Researcher: The target is a helix-turn-helix transcriptional regulator from Natranaeroarchaeum, possibly just one domain of it. Our binder is a nanobody, numbered sequentially along its chain.

Target: MSQVGHHAPLPEGITSPRAKLVYLHIAVSGGASVQELEQTLRMSKLALFGVLDSLESAGFISQVDHRYTCKT

Starting nanobody: QVQLQESGGGLVQPGGSLRLSCAASGSLSSISRVGWYRQDPGKGRELVALIFKDGETDYAGSVKGRFTISRDNAKNTVYLEMSSLKPEDTAVYYCNAVQTRRGEPSRRFWGQGTQVTVSS

Co-folded model of the target and the binder:
Amino acid sequence: MSQVGHHAPLPEGITSPRAKLVYLHIAVSGGASVQELEQTLRMSKLALFGVLDSLESAGFISQVDHRYTCKT
Amino acid sequence: QVQLQESGGGLVQPGGSLRLSCAASGSLSSISRVGWYRQDPGKGRELVALIFKDGETDYAGSVKGRFTISRDNAKNTVYLEMSSLKPEDTAVYYCNAVQTRRGEPSRRFWGQGTQVTVSS
């Protein structure tokens, strides 16, 4: 029986602190725009897109229109 | 569907300049952003410059003031002008384009890379 009410904390393979922070925010909020992530996490666009691009390339998130969501 | 080809790399002395080109096959009209990454052997890729569809740009602190990204829509090409080059800038440089279309997952495309070597 799977654990109910617990999150798996992070997928294996997300190693940098910034990548963990960005991923968790997207997961907890059920999706986020770049603007929301910039404002909430106070990251520059370049730093944020570097992280988002890495997470997306590794298959942990995807983007449709203006929102990033976690891939299951 | 989008293919990218980098060119303009080479060997240059410290303090020198190079201009990299990223020529795209097909229109850049659906491309929301283009980035230049660089990579040392055995390391991950570092994003150093971005240009957005609206022309806004951003740079890594390590290259700000020395590198300039620009776009020529008539030539379907994005440039990275690099000046005041340092040995630390030695890397393979890749361009990357992110394609967005309404209601579809975004897609990204990579070039094959061009070597930049800064050595006396």
């Amino acid at each position: 029986m799977s654990q109910v009410g617990h999150h798996a904390p992070l997928p294996e393979g997300i190693t940098s602190p910034r990548a963990k922070l960005v991923y968790l925010h997207i997961a907890v909020s059920g999706g986020a725009s770049v603007q929301e992530l910039e404002q909430t996490l106070r990251m520059s666009k370049l730093a944020l897109f570097g992280v988002l691009d890495s997470l997306e390339s590794a298959g942990f998130i995807s983007q449709v229109d203006h929102r990033y969501t976690c891939k299951t | 569907q989008v293919q990218l080809q980098e060119s303009g790399g080479g060997l240059v002395q410290p303090g020198g300049s190079l201009r990299l080109s990223c020529a795209a096959s097909g229109s850049l009209s659906s491309i929301s952003r283009v980035g230049w990454y660089r990579q040392d052997p055995g390391k991950g890729r570092e994003l150093v410059a971005l240009i957005f569809k609206d022309g806004e740009t951003d740079y890594a602190g390590s290259v700000k003031g020395r590198f300039t990204i620009s776009r020529d829509n008539a030539k379907n090409t994005v440039y990275l002008e690099m000046s005041s080059l340092k040995p630390e800038d030695t890397a393979v440089y890749y361009c990357n384009a992110v394609q967005t279309r309404r209601g579809e997952p975004s897609r990204r495309f990579w070039g094959q890379g061009t070597q930049v070597t800064v050595s006396s």

Where is the site?

Modeller: It spans a helical face, including Lys45, Leu46, Phe49, Asp53 and Glu56, and a strand and loop from Gln63 to His66. Structures and mutation effects alike are computed predictions, not measurements. Each mutant is compared with the template, the best design so far.

Researcher: Is binding lost with T57I, in CDR2?

Modeller: Yes, predicted binding declines. Neither threonine nor isoleucine makes steady contact with the target, so the contacts don't explain the loss.

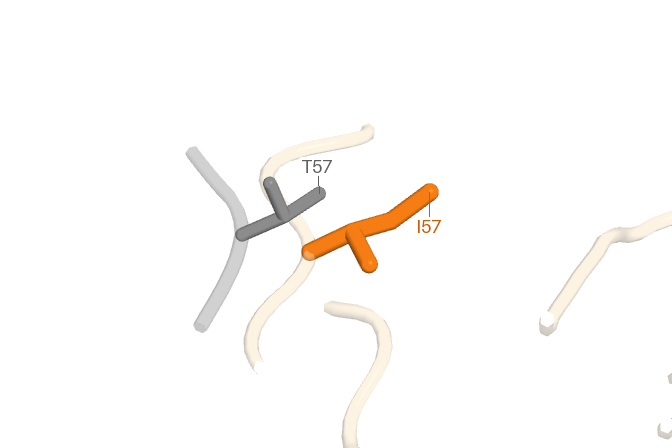
T57I, with no target residue near enough to draw; close-ups show old side chains in gray, new ones in orange and target residues in blue. In every panel, a dashed line is a polar contact in that particular model; the text goes by what most predictions agree on, which may be fewer bonds.

Researcher: Would R102H, in CDR3, be preferred over the template?

Modeller: No, neither is predicted to bind better. Arginine only grazes target Asp65, while histidine hydrogen-bonds to it. However, binder Tyr37 loses its packing against target Asp53, which may offset the new bond.

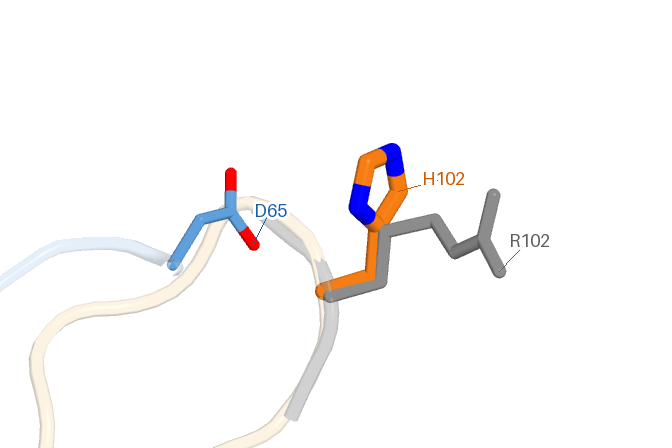
R102H beside target Asp65.

Researcher: Evaluate the effect of S106K, also in CDR3.

Modeller: Predicted affinity decreases. Serine hydrogen-bonds to target Glu56 and Gln63 and pairs backbones with Gln63. Lysine gains a salt bridge to Glu56 and a hydrogen bond to target Tyr68, but the backbone pairing goes, as does binder Pro105's contact with target Val64. The longer side chain probably disturbs a close fit.

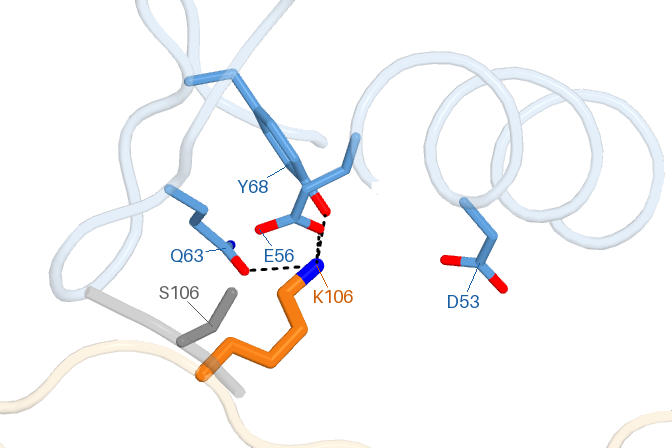
S106K with target Asp53, Glu56, Gln63 and Tyr68.

Researcher: Does L50M in CDR2, with R108A in CDR3, gain or lose affinity?

Modeller: Neither; modelled affinity is conserved. Leu50 rests against target Phe49, and methionine also reaches Lys45 and Leu46. Alanine gives up Arg108's salt bridges to target Asp53 and Glu56. A gain may cancel a loss, or neither may matter much.

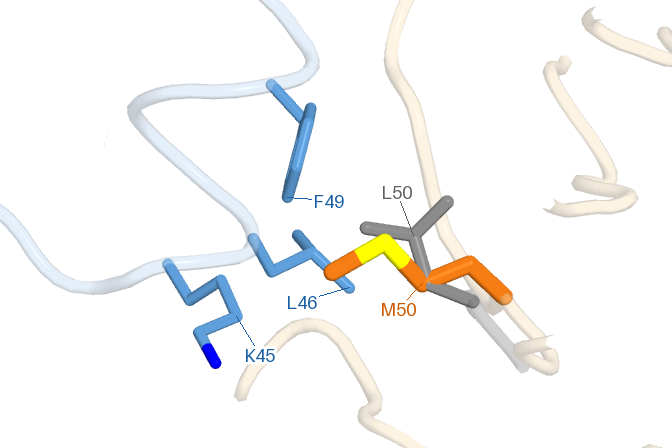
L50M with target Lys45, Leu46 and Phe49.

Researcher: Would Y59P in CDR2, with E104D in CDR3, hurt the binder's grip?

Modeller: Yes, it is predicted to weaken binding greatly. Before and after, position 59 only brushes target Leu46, and position 104 skims Gln63 to Asp65, so contacts offer no explanation. Proline lacks a backbone NH and could distort the strand beside binder Asp58, but the mutations aren't tested separately.

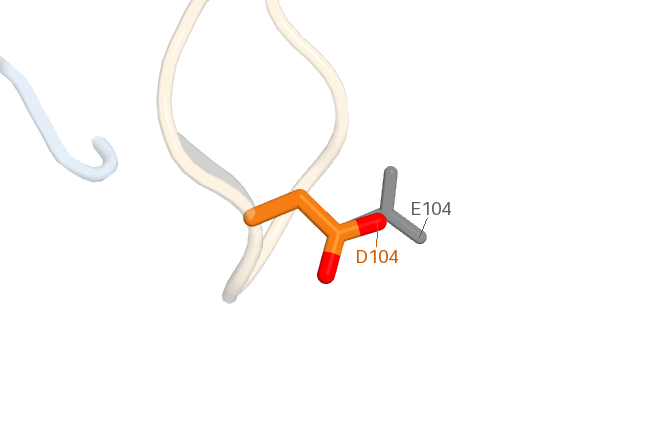
E104D, with no target residue near enough to draw.

Researcher: Is binding lost with Y59F and G103N?

Modeller: No, it's preserved in the prediction. Phenylalanine, like tyrosine, hardly meets target Leu46. In CDR3, asparagine keeps Gly103's hydrogen bond to target Asp65, which comes from the binder's backbone and needs no particular side chain.

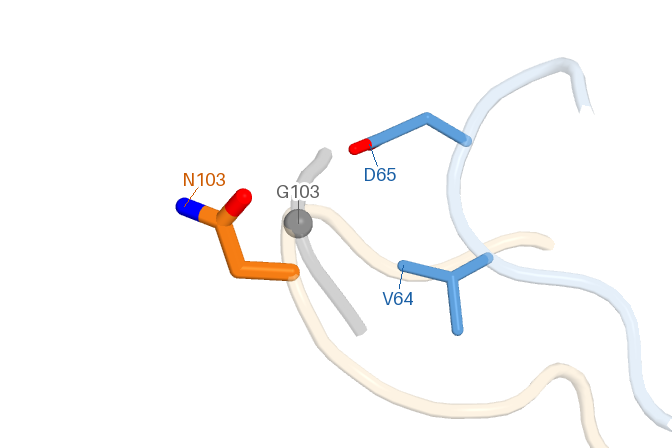
G103N near target Val64 and Asp65.

Researcher: Would R33Y, in CDR1, be preferred over the template?

Modeller: No, they are expected to bind about equally. Arginine lies against target Phe49, forms a salt bridge with Asp53 and hydrogen-bonds to Tyr68. Tyrosine drops the Tyr68 bond but still covers Phe49 and hydrogen-bonds to Asp53. Packing plus a hydrogen-bond donor seems sufficient, even without charge.

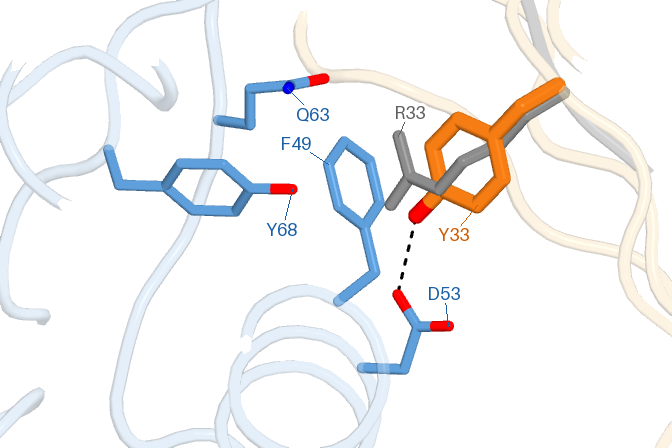
R33Y with target Phe49, Asp53, Gln63 and Tyr68.

Researcher: Evaluate the effect of E104M.

Modeller: There is no discernible effect on computed affinity. Both residues only skim target Gln63, Val64 and Asp65. This tolerance makes proline the likelier culprit in the Y59P, E104D mutant, without proving it.

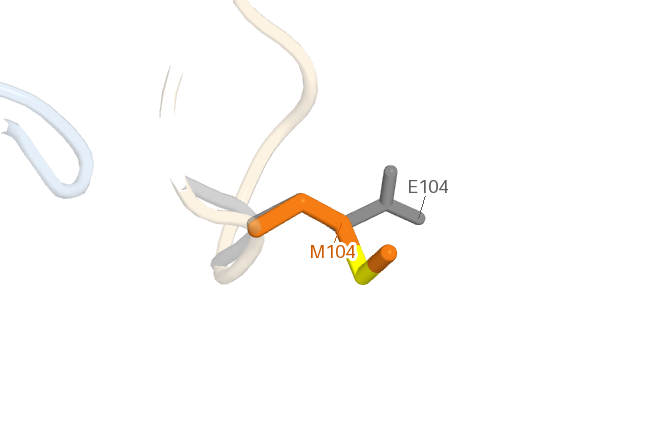
E104M, with no target residue near enough to draw.

Researcher: Does S106H gain or lose affinity?

Modeller: It loses predicted affinity. Histidine keeps serine's backbone pairing and hydrogen bond with target Gln63, but not the bond to Glu56. As with lysine, binder Arg33 also lets go of target Tyr68. Bulk looks like the shared problem, since preserving the backbone pairing isn't enough.

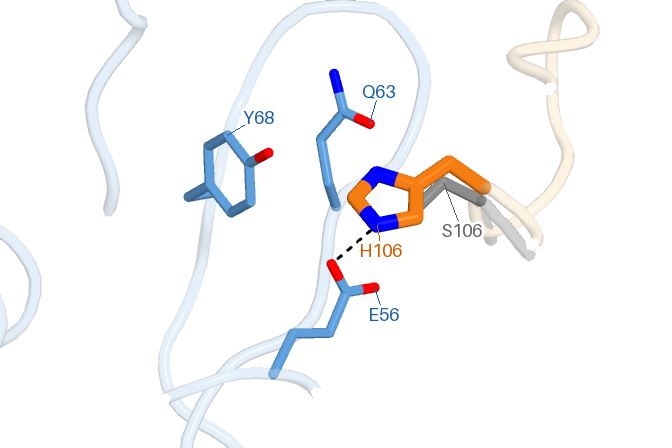
S106H with target Glu56, Gln63 and Tyr68.

Researcher: Would P105M with S106K hurt the grip?

Modeller: Yes, it should weaken binding, according to the prediction. Proline sits against target Val64, which methionine scarcely reaches. Lysine again gains a salt bridge to target Glu56 and loses the backbone pairing with Gln63. S106K is unfavorable alone, and methionine doesn't rescue it.

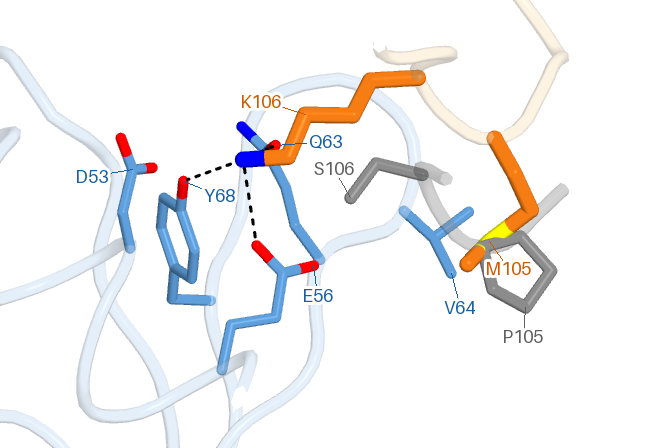
S106K and P105M with target Asp53, Glu56, Gln63, Val64 and Tyr68.

Researcher: Is binding lost with F52Y, in CDR2, and G103D?

Modeller: No, modelled binding is preserved. Phe52 touches target Lys45 and Phe49, whereas tyrosine keeps only Phe49, and binder Glu56 loses its salt bridge to Lys45. Asp103 retains the backbone bond to target Asp65, though it brings like charges together. New contacts from binder Arg108 to target Glu56 and Gln63 may compensate.

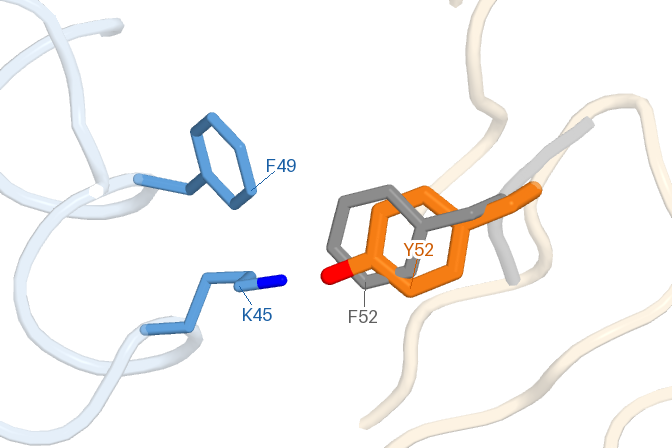
F52Y with target Lys45 and Phe49.

Researcher: Would T100V with G103T, both in CDR3, be preferred over the template?

Modeller: Yes, it is predicted to bind better, and it becomes the template. Thr100 only grazes target Gln63, while the similarly sized but nonpolar valine nestles against Gln63 and Asp65. Thr103 gives up glycine's bond to Asp65, and binder Arg101 now pairs backbones with that residue. The loop seems to settle differently, though neither mutation can be credited alone.

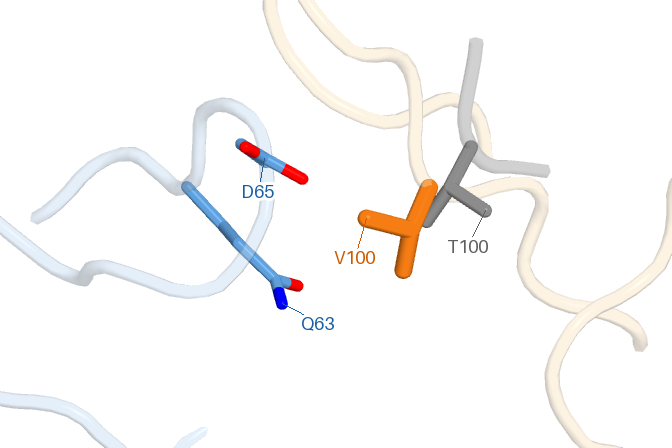
T100V with target Gln63 and Asp65.

Researcher: Evaluate the effect of R101K with R102Y.

Modeller: Computed affinity decreases. Lys101 keeps the backbone pairing with target Asp65, and Tyr102 leans on Asp65 where arginine made only glancing contact. Those contacts don't account for the decline. Removing a positive charge near the aspartate might contribute, although R102H is tolerated in the earlier template.

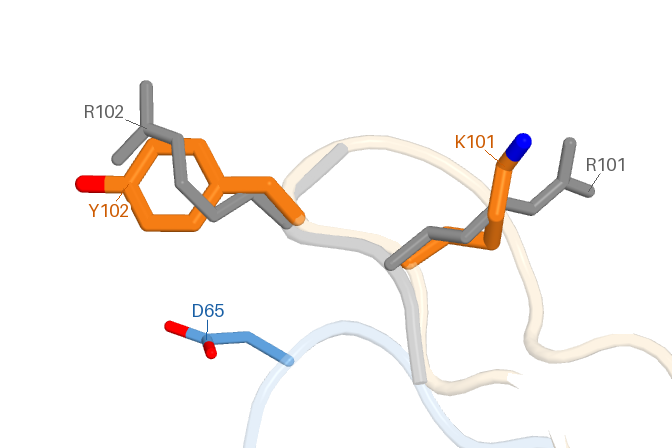
R101K and R102Y beside target Asp65.

Researcher: Does D58Q in CDR2, with R108H, gain or lose affinity?

Modeller: Neither; predicted affinity is conserved. Gln58 touches target Lys45 and Leu46 but loses aspartate's hydrogen bond to the Leu46 backbone. His108 lies against target Asp53 and Glu56, replacing arginine's salt bridges with a hydrogen bond to Glu56. Neither mutation is carried forward from this mutant.

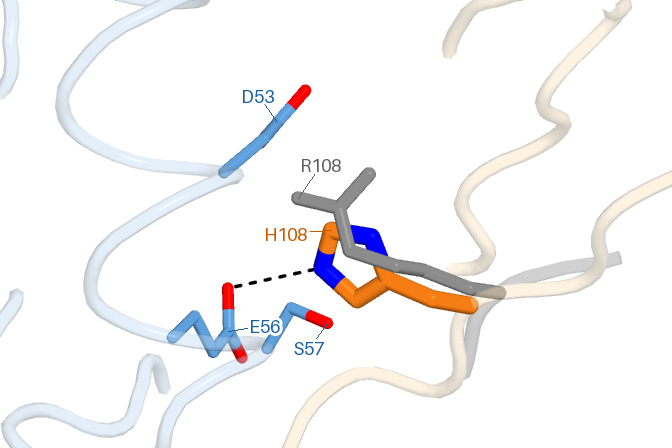
R108H with target Asp53, Glu56 and Ser57.

Researcher: Would L28I, in CDR1, with F52L hurt the grip?

Modeller: No, it is expected to improve it, and this mutant becomes the template. Position 28 has no steady target contact either way. Leu52 meets target Lys45 and Phe49, as phenylalanine does, and binder Leu50 now reaches target Leu46. The smaller side chain might fit better, but that Leu50 contact also appears in less favored mutants, and L28I could act indirectly.

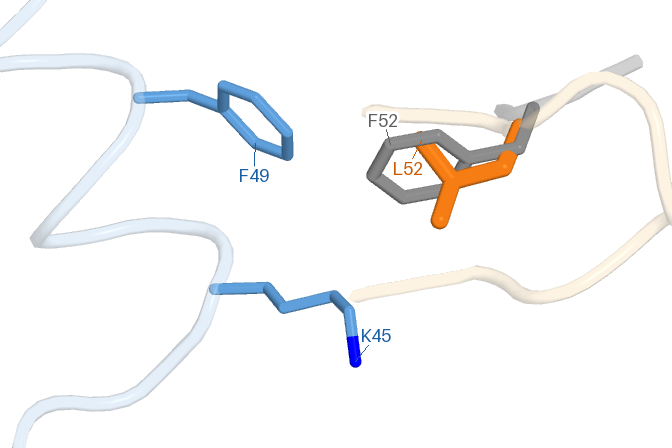
F52L with target Lys45 and Phe49.

Researcher: Is binding lost with R108H alone?

Modeller: No, predicted binding is gained, and the mutation is kept. Arginine's salt bridges to target Asp53 and Glu56 give way to packing against Asp53 and a hydrogen bond to Glu56. Binder Val100 gains contact with target Gln63 and His66, and binder Ser106 adds a bond to the Gln63 backbone. The compact ring may let CDR3 sit more snugly. D58Q could have masked this benefit earlier, but the template differs too.

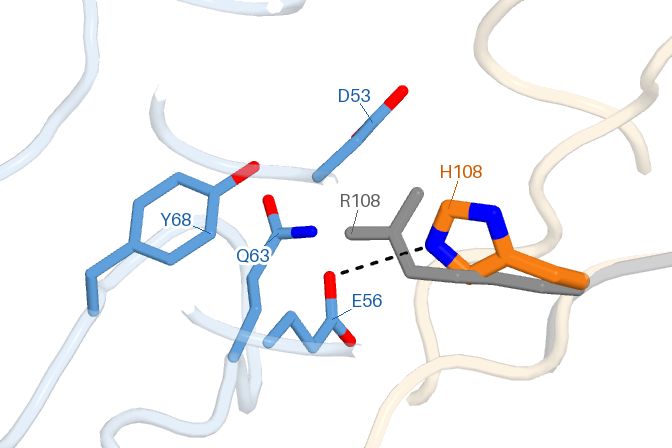
R108H with target Asp53, Glu56, Gln63 and Tyr68.

Researcher: Which design is best overall?

Modeller: That last mutant, carrying L28I, F52L, T100V, G103T and R108H. It is predicted to bind far better than the starting nanobody, with a confidently modelled interface.

Final nanobody: QVQLQESGGGLVQPGGSLRLSCAASGSISSISRVGWYRQDPGKGRELVALILKDGETDYAGSVKGRFTISRDNAKNTVYLEMSSLKPEDTAVYYCNAVQVRRTEPSRHFWGQGTQVTVSS

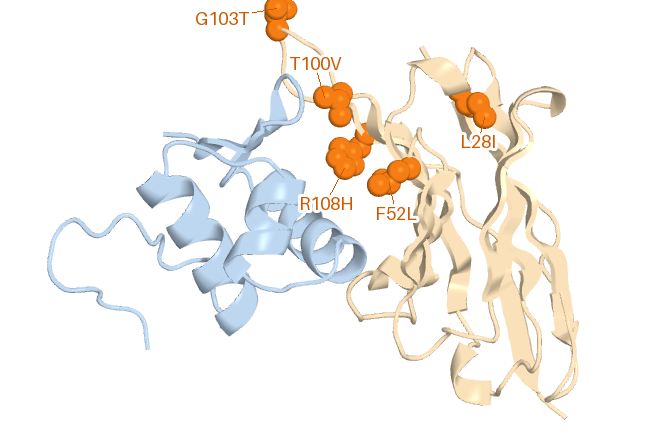
The final complex, with the target pale blue, the binder pale orange and side chains that differ from the start as orange spheres.

Researcher: What does this target want from a binder?

Modeller: On the helical face, the predictions favor nonpolar side chains, with binder Leu47 and Leu50 covering target Leu46 and Phe49, and Leu52 against Lys45. Polar partners surround them. Binder Glu56 pairs with target Lys45, binder Asp58 bonds to the target's Leu46 backbone, and binder Tyr37 and Arg33 engage target Asp53. Tyrosine also serves at 33.

Along the strand and loop, they favor close fit and backbone pairing, with binder Ser106 at target Gln63 and binder Arg101 at target Asp65. Valine suits position 100, at least alongside Thr103, and histidine suits 108.

They disfavor bulky residues at 106, isoleucine at 57, the R101K and R102Y pair, and especially Y59P with E104D. Extra salt bridges are no guarantee here, since the predictions prefer the smaller serine and histidine to the lysine and arginine that form them.